# Side-chain swaps in a minibinder for a mussel armadillo repeat protein

The target is Armadillo repeat-containing protein 2 from Mytilus galloprovincialis, or possibly one domain of it: MMITMLDSGNREVVYIACGVLINFMVDDENRSVLKKDGGIAKLIEVLRDFAKTDWELASMVCQILWNYSVKITSTNSCFGEQESKDLNDVLLELLDRECAFEDLDEEDEEMKHFFHDTWSEDFCPVATQLLQRMESYSSDLEPIESPSES

The starting design was a 69-residue minibinder: SDELREAIKELIPAVEEALEEKAGSGNDELIDALQEIRAAMKEAIESDLSDEEKFRELRDFLRRHKLLQ

This is the structural model for those sequences.
């Protein structure tokens, strides 16, 4: 499994591994192995480590998790209980423009535009879709009929 | 760099193993995607391009060959 490559401090290595993982996740057996081997937590670490410096890579992590969760029935069951909380928190933080750019130390106007453009064009769409999917299946409660106080 | 080249060398066997494992599965889209990825990685290893150019070409290839559910 390619999870050990996600531990690399080399962004290019992580990028290539993520590109392969996106395609691997269309297979049921590969999705099961990713979860078993702690891959969800590792992908969340990749977001924390690299997203603010490479929004395309952050979008690829979201695409891995999107493919991974295609048969989701419960967010906690799909991602893991702790991982669901961590993923939700990191996505909300990274989708907040103020948080996403608070650490940007870039003086070149063209590079500043690049970071803002990749955030808005590459990351936000898939991250928003993933978060919406997670929220749609995040109920830990039994199905509840109408708000008639039942 | 040397880390990128070594990573690609480790990924090629992993992709080849996945291809053998899925060879009768009927998931033709995955098999085709993995075959193309394997070819791109082998071409990157065999090329005379700089490591930076190899990464750029492989990145551009991976951008175009994403199966999304």
């Amino acid at each position: 499994m390619m999870i050990t490559m996600l531990d690399s401090g080399n962004r290019e290595v992580v990028y290539i591994a993520c590109g392969v993982l996106i395609n691997f996740m269309v297979d049921d057996e590969n999705r099961s192995v990713l979860k078993k081997d702690g891959g969800i937590a590792k992908l969340i670490e990749v977001l924390r480590d690299f997203a603010k410096t490479d929004w395309e890579l952050a979008s690829m992590v979201c695409q891995i998790l999107w493919n991974y969760s295609v048969k989701i029935t419960s967010t906690n069951s799909c991602f893991g209980e702790q991982e669901s909380k961590d993923l939700n928190d990191v996505l909300l933080e990274l989708l907040d423009r103020e948080c996403a750019f608070e650490d940007l130390d870039e003086e070149d106007e063209e590079m500043k535009h690049f970071f803002h453009d990749t955030w808005s064009e590459d990351f936000c769409p898939v991250a928003t879709q993933l978060l919406q999917r997670m929220e749609s299946y995040s109920s830990d409660l039994e199905p509840i009929e109408s708000p008639s106080e039942s | 760099s040397d880390e990128l080249r070594e990573a690609i060398k480790e990924l090629i066997p992993a992709v080849e193993e996945a291809l053998e494992e899925k060879a009768g599965s009927g998931n033709d889209e995955l098999i085709d995607a993995l075959q193309e990825i394997r070819a791109a990685m082998k071409e990157a290893i065999e090329s005379d391009l700089s490591d930076e150019e190899k990464f750029r070409e492989l990145r551009d290839f991976l951008r175009r060959h994403k199966l999304l559910q």

The site was mostly helical. The binder's three helices covered a largely hydrophobic patch that included target M5, Y15, I16 and F24, with the acidic D27, E29 and E56 at its edges. The binder's C-terminal tail ran past target N23, Q63 and N67.

All structures and binding effects here came from computation rather than experiment. Each design was made from, and compared with, the best design so far. Swaps always refer to the binder, and target residues are labelled as such.

## H65N

H65, at the start of the tail, hydrogen-bonded to target N23 through its backbone. With asparagine there, the design was predicted to bind much more weakly. N65 lay against target I22 instead. L67 also lost its bond to target N23, and K66 lost its contact with target I22 and its bond to Q63. New salt bridges from R59 did not compensate. A shifted tail probably caused the drop, though the contacts don't show why this swap should move it.

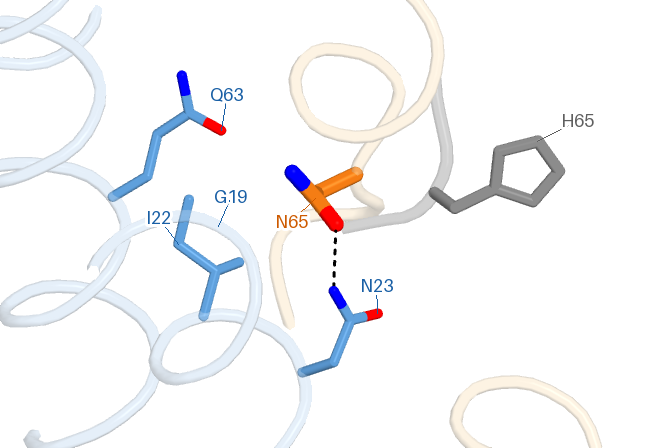
H65N near target I22, N23 and Q63, with the old binder laid onto the new pose, the old side chain gray, the new one orange and target residues blue. In every panel, a dashed line is a polar contact in that particular model; a bond that most other predictions lack is treated as absent in the text.

## R63H

R63, in helix 3, formed a salt bridge with target E56. Histidine left predicted binding about the same. H63 hydrogen-bonded to that glutamate, and R59 gained a salt bridge with target D54, so this acidic edge seemed to accept more than one arrangement. R63 stayed.

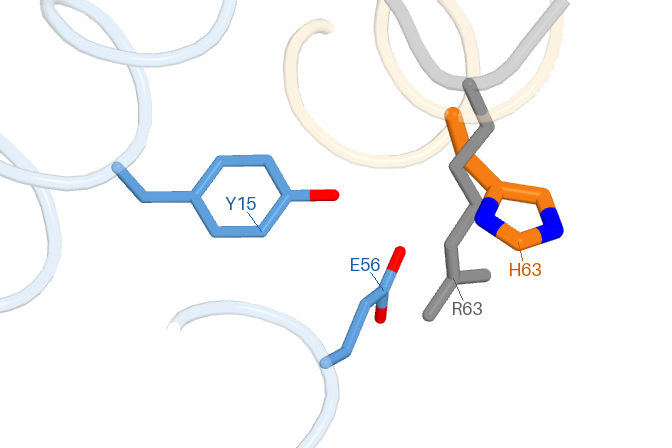
R63H beside target Y15 and E56.

## L68R

L68, in the tail, rested against target Q63. The arginine version was predicted to bind more tightly and became the best design so far. R68 lay against target W66 and hydrogen-bonded to Q129. Arginine's long chain and flat, charged tip suit an aromatic ring with a polar neighbor, which probably outweighed a few contacts lost elsewhere.

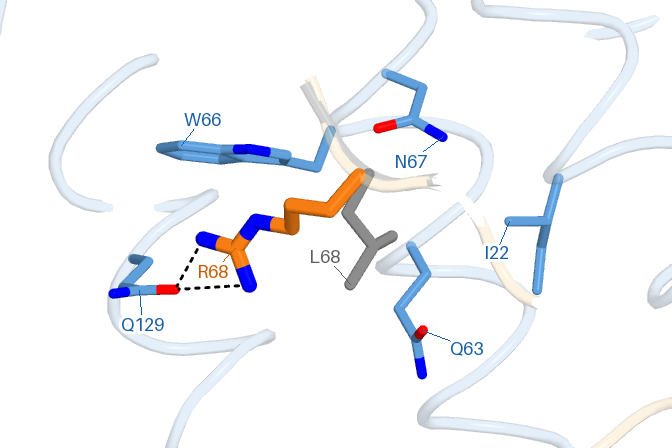
L68R among target Q63, W66, N67 and Q129.

## K66R

K66 lay against target I22 and Q63. Arginine made little difference to the score and was not kept. R66 still touched target I22, and it added contact with M60, a hydrogen bond to Y15 and a salt bridge with E56. It gave up target Q63, so the new contacts may have amounted to an even trade.

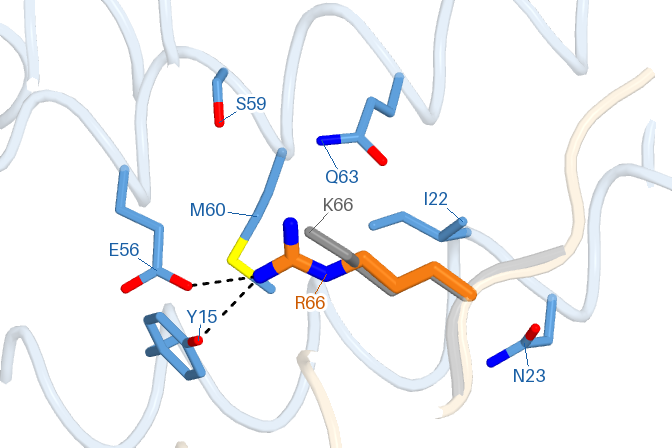
K66R with target Y15, I22, E56, M60 and Q63.

## N27Q

N27, in the loop between helices 1 and 2, only grazed target V26. Glutamine was predicted to improve binding, and it joined R68 in the best design so far. Q27 hydrogen-bonded to target D27, probably because one extra methylene brought its amide within reach of the carboxylate. L11 also regained contact with target I16.

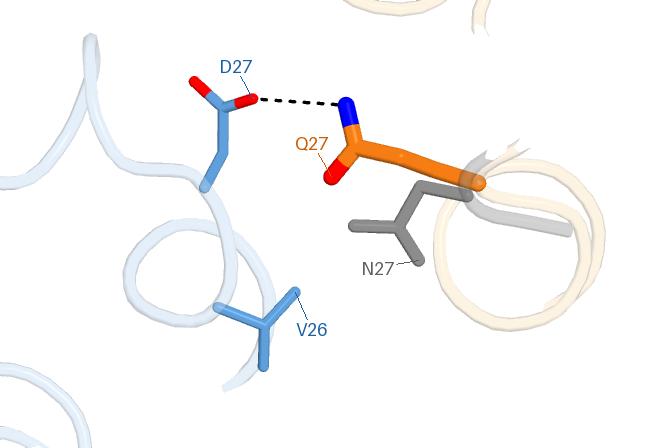
N27Q next to target V26 and D27.

## E36D

E36, in helix 2, had no lasting contact with the target. Shortening it to aspartate left predicted binding essentially unchanged. D36 made no steady contact either and carried the same charge, so the target likely had little to respond to. E36 stayed.

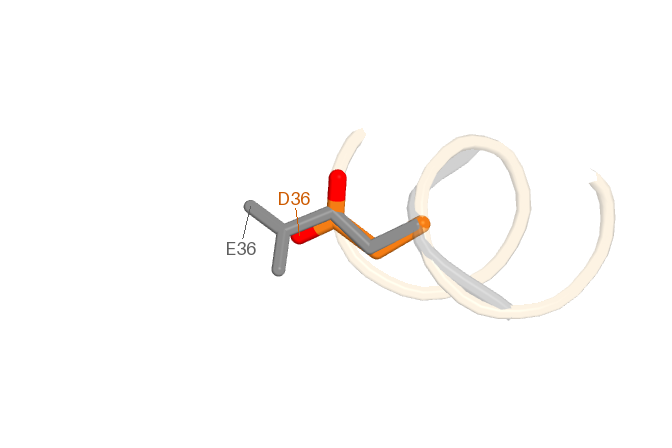
E36D, with no target residue near enough to draw.

## K66R on the Q27 background

K66 still touched target I22 and Q63 when arginine was tried with Q27 in place. The design scored about level with the best so far. R66 again reached target Y15, I22, E56 and M60, a reminder that extra polar bonds need not bring a net gain, perhaps because they replace bonds to water. Lysine was retained.

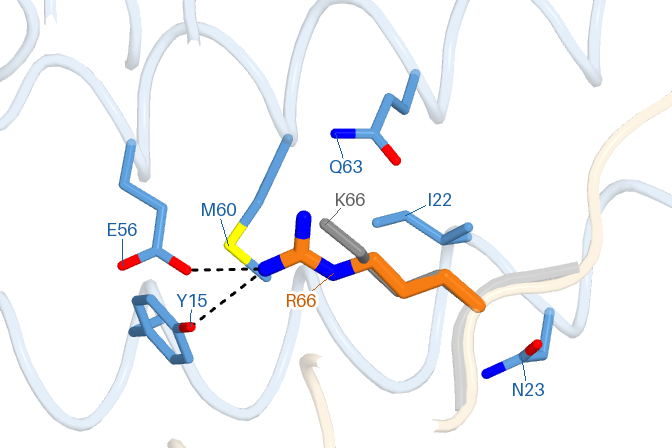
K66R in the Q27 design, near target Y15, I22, E56 and M60.

## L30K

L30, in helix 2, sat against target N23 and V26. Lysine was predicted to impair binding severely. K30 still touched target V26 and hydrogen-bonded to its backbone, but Q27 lost its bond to target D27 and K66 left target Q63. A charged side chain was probably a poor replacement for leucine against valine, and it may have unsettled the nearby loop.

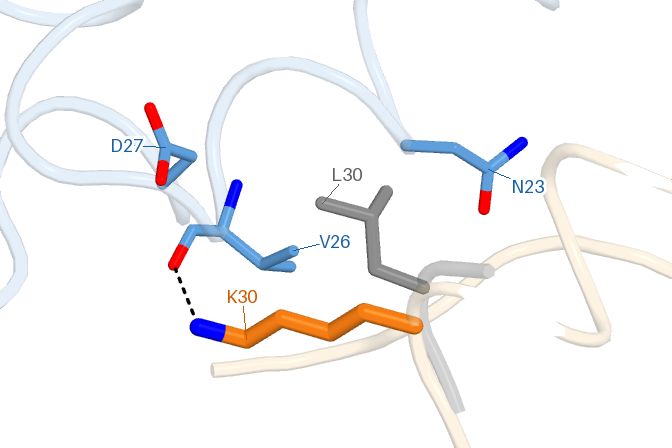
L30K beside target N23, V26 and D27.

## K66I

Isoleucine was next to replace K66, the neighbor of target I22 and Q63. This design was far inferior by the score. I66 touched the same residues, so the contacts don't explain the drop. One possibility is that a side chain branched so near the backbone hindered the shape the tail needed.

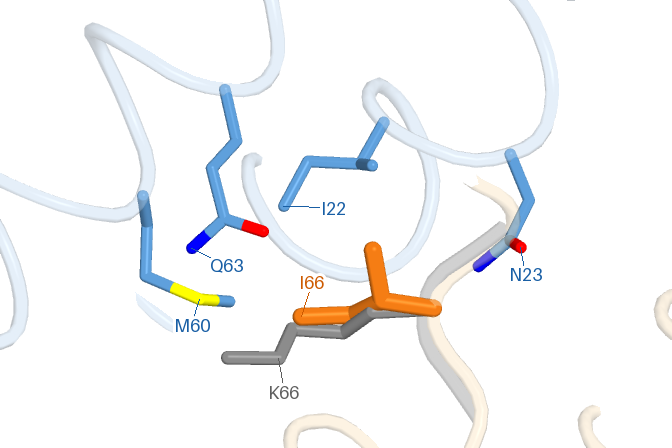
K66I near target I22, N23, M60 and Q63.

## H65N on the Q27 and R68 background

H65 still made its backbone hydrogen bond to target N23 when asparagine was tried again. Predicted binding hardly moved, and the swap was not kept. This time N65 preserved the bond and the tail held its contacts. The contrast with the first attempt suggests that the seating of the backbone mattered more than the choice between these side chains.

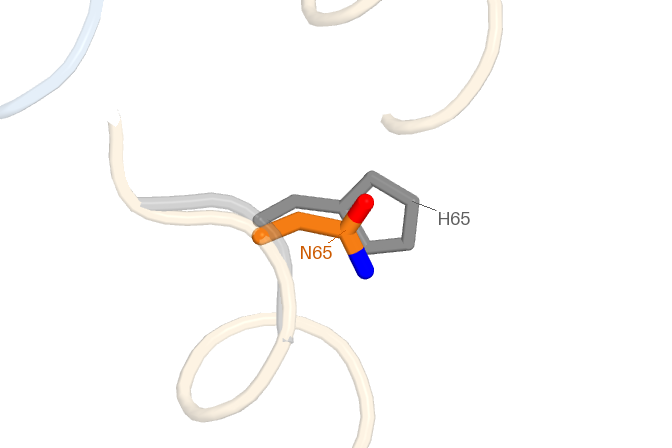
H65N in the design carrying Q27 and R68, with no target residue close enough to show.

## A7N, Q27R and R68Y

A7, in helix 1, touched target M5 and V13. Q27 bonded to target D27, while R68 met target W66 and Q129. Together the swaps were predicted to weaken binding. R27 formed a salt bridge with target D27, but N7 lost target M5, and Y68 kept target W66 without the bond to Q129. Helix 1 shed other contacts too. These losses may have outweighed the salt bridge, though no single swap can be blamed.

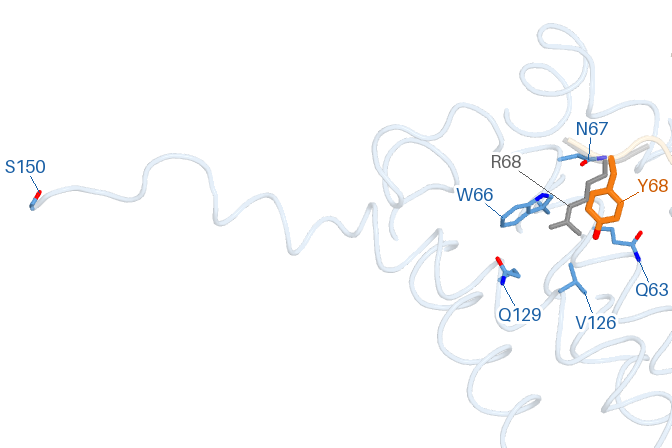
R68Y near target Q63, W66, N67 and Q129.

## S1L, L62H and R63Y

S1 only brushed target N10, L62 nestled against target I16 and G19, and R63 paired with target E56. The combination was predicted to bind far more weakly, and the binder could not be placed reliably. Putting polar histidine on the hydrophobic patch is a plausible cause, but it was never tested alone.

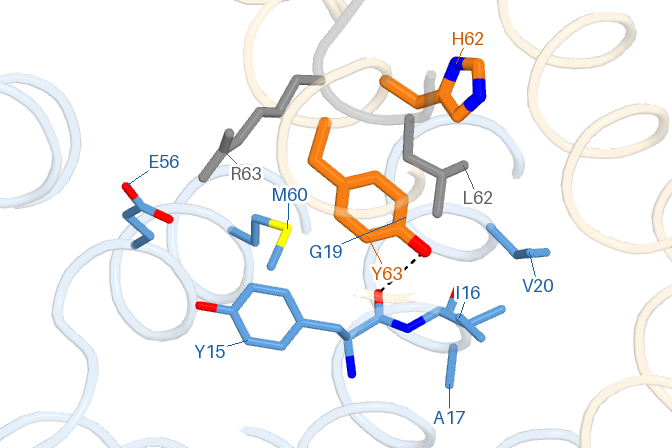
L62H and R63Y facing target Y15, I16, G19 and E56.

## F55Y, H65F and K66L

F55, in helix 3, lay across target E12, Y15 and I16. H65 bonded to target N23, and K66 touched target I22 and Q63. With all three replaced, the design was greatly inferior by the score. Its position on the target was too uncertain to read contacts from, so the trouble could have been in the helix, the tail or both.

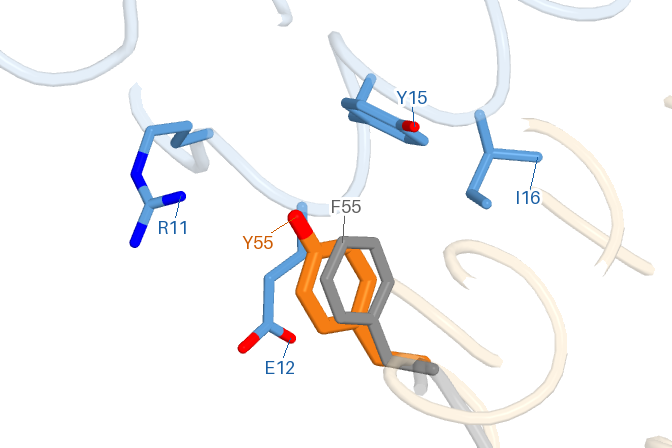
F55Y beside target R11, E12, Y15 and I16.

## F55K

Here only F55 changed, with lysine replacing the ring that covered target E12, Y15 and I16. The swap was predicted to impair binding sharply. K55 kept contact only with target E12. An opposite charge nearby apparently could not make up for uncovering the tyrosine and isoleucine.

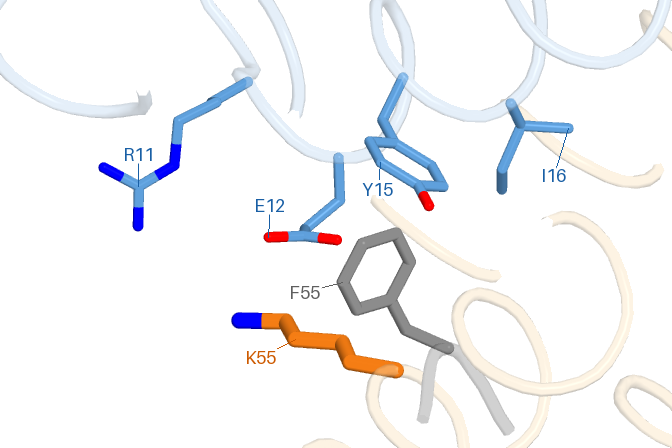
F55K with target R11, E12, Y15 and I16.

## K66Y

Tyrosine took the place of K66 against target I22 and Q63. Predicted binding was about the same, and lysine stayed. Y66 kept both contacts. Elsewhere, changes included a new salt bridge from R59 to target E12 and the loss of H65's bond to target N23. A positive charge therefore seemed optional at position 66.

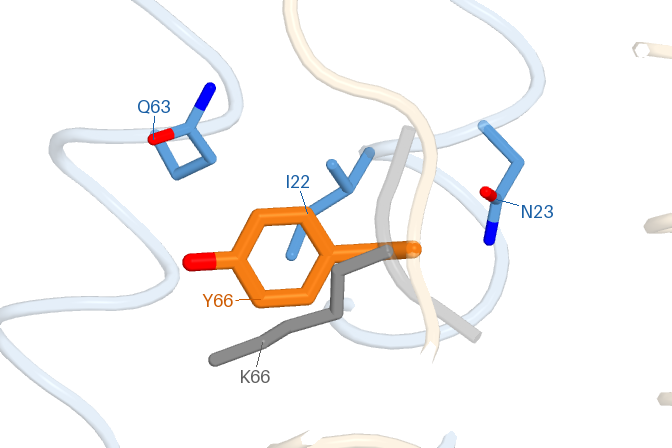
K66Y near target I22, N23 and Q63.

## L67G

L67 rested on target V26, and its backbone hydrogen-bonded to target N23 and N67. The glycine design was predicted to bind much more weakly, and no dependable binding position emerged. Glycine can make the same backbone bonds, but it offers no side chain and adds flexibility. Leucine probably both filled space and held the tail in shape.

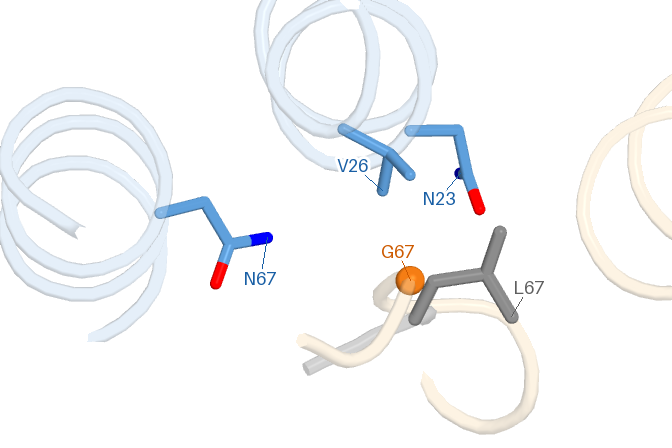
L67G among target N23, V26 and N67.

## P13E, A33K and H65N

P13, in helix 1, had no steady contact with the target. A33, in helix 2, just grazed target N23, and H65 bonded to that residue through its backbone. This combination was predicted to bind more tightly and became the best design so far. K33 lay against target N23, N65 kept the backbone bond, and E13 stayed clear of the target. Along helix 1, L11, A14 and V15 gained contacts with target A17, M2 and F24, respectively, while A7 and E10 each lost one.

Removing proline may have let that helix settle, and lysine's length may have helped at target N23. H65N alone had been neutral on this background, which points toward the other swaps without separating them.

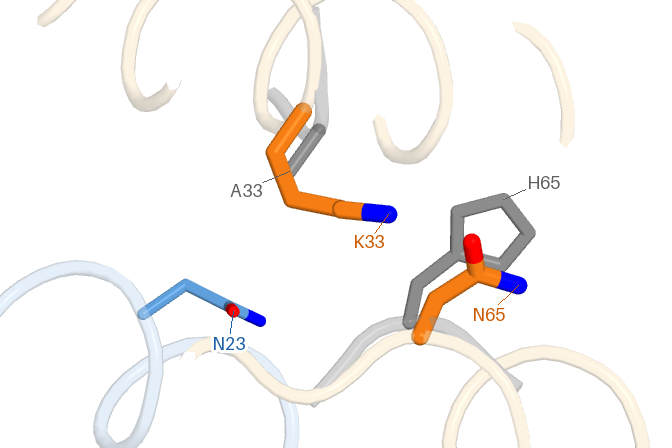
A33K and H65N around target N23.

## L4F, M41Q and R68I

L4 lightly touched target E12, V13 and I16, and M41 just reached target V20. R68 lay on target W66 and bonded to Q129. Replacing all three was predicted to impair binding heavily, leaving the binder's placement uncertain. Isoleucine could not supply arginine's hydrogen bond, but added bulk at position 4 or polarity at 41 may also have contributed.

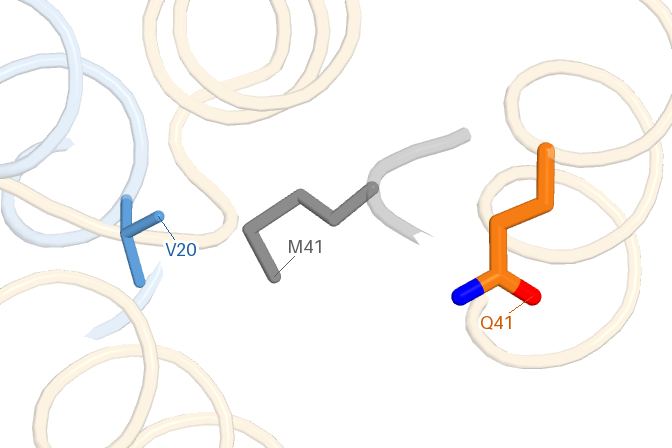
M41Q near target V20, with the variant laid onto the earlier design's pose.

## The final design

The best design overall carried P13E, N27Q, A33K, H65N and L68R. It had a confidently modelled interface and was predicted to bind far more tightly than the start.

Its sequence was: SDELREAIKELIEAVEEALEEKAGSGQDELIDKLQEIRAAMKEAIESDLSDEEKFRELRDFLRRNKLRQ

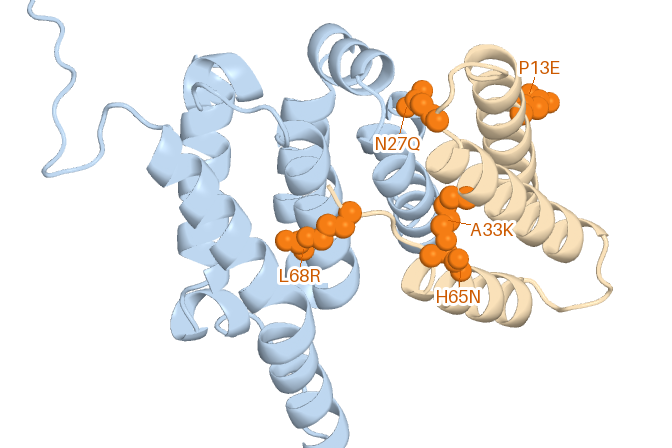
The final complex, with the target pale blue, the binder pale orange and side chains that differ from the start as orange spheres.

## What this target wants from a binder

The predictions favor a hydrophobic center, with F55 over target Y15 and I16, and L30 and L67 against target V26. L11, L34, L58 and L62 completed that surface, though none was changed alone. They also favor a tail whose backbone bonds to target N23 and N67 from positions 65, 67 and 69.

At the edges, the predictions favor long polar side chains: glutamine at 27 for target D27, and arginine at 68 for target W66 and Q129. Glutamate at 13 and lysine at 33 were favored only as part of a combination. Position 63 accepted arginine or histidine, and position 66 accepted lysine, arginine or tyrosine.

The predictions argue against lysine at 30 or 55, isoleucine at 66 and glycine at 67. They also caution against assuming that a new salt bridge will help, especially when it comes at the cost of hydrophobic contact or the tail's hold on the target.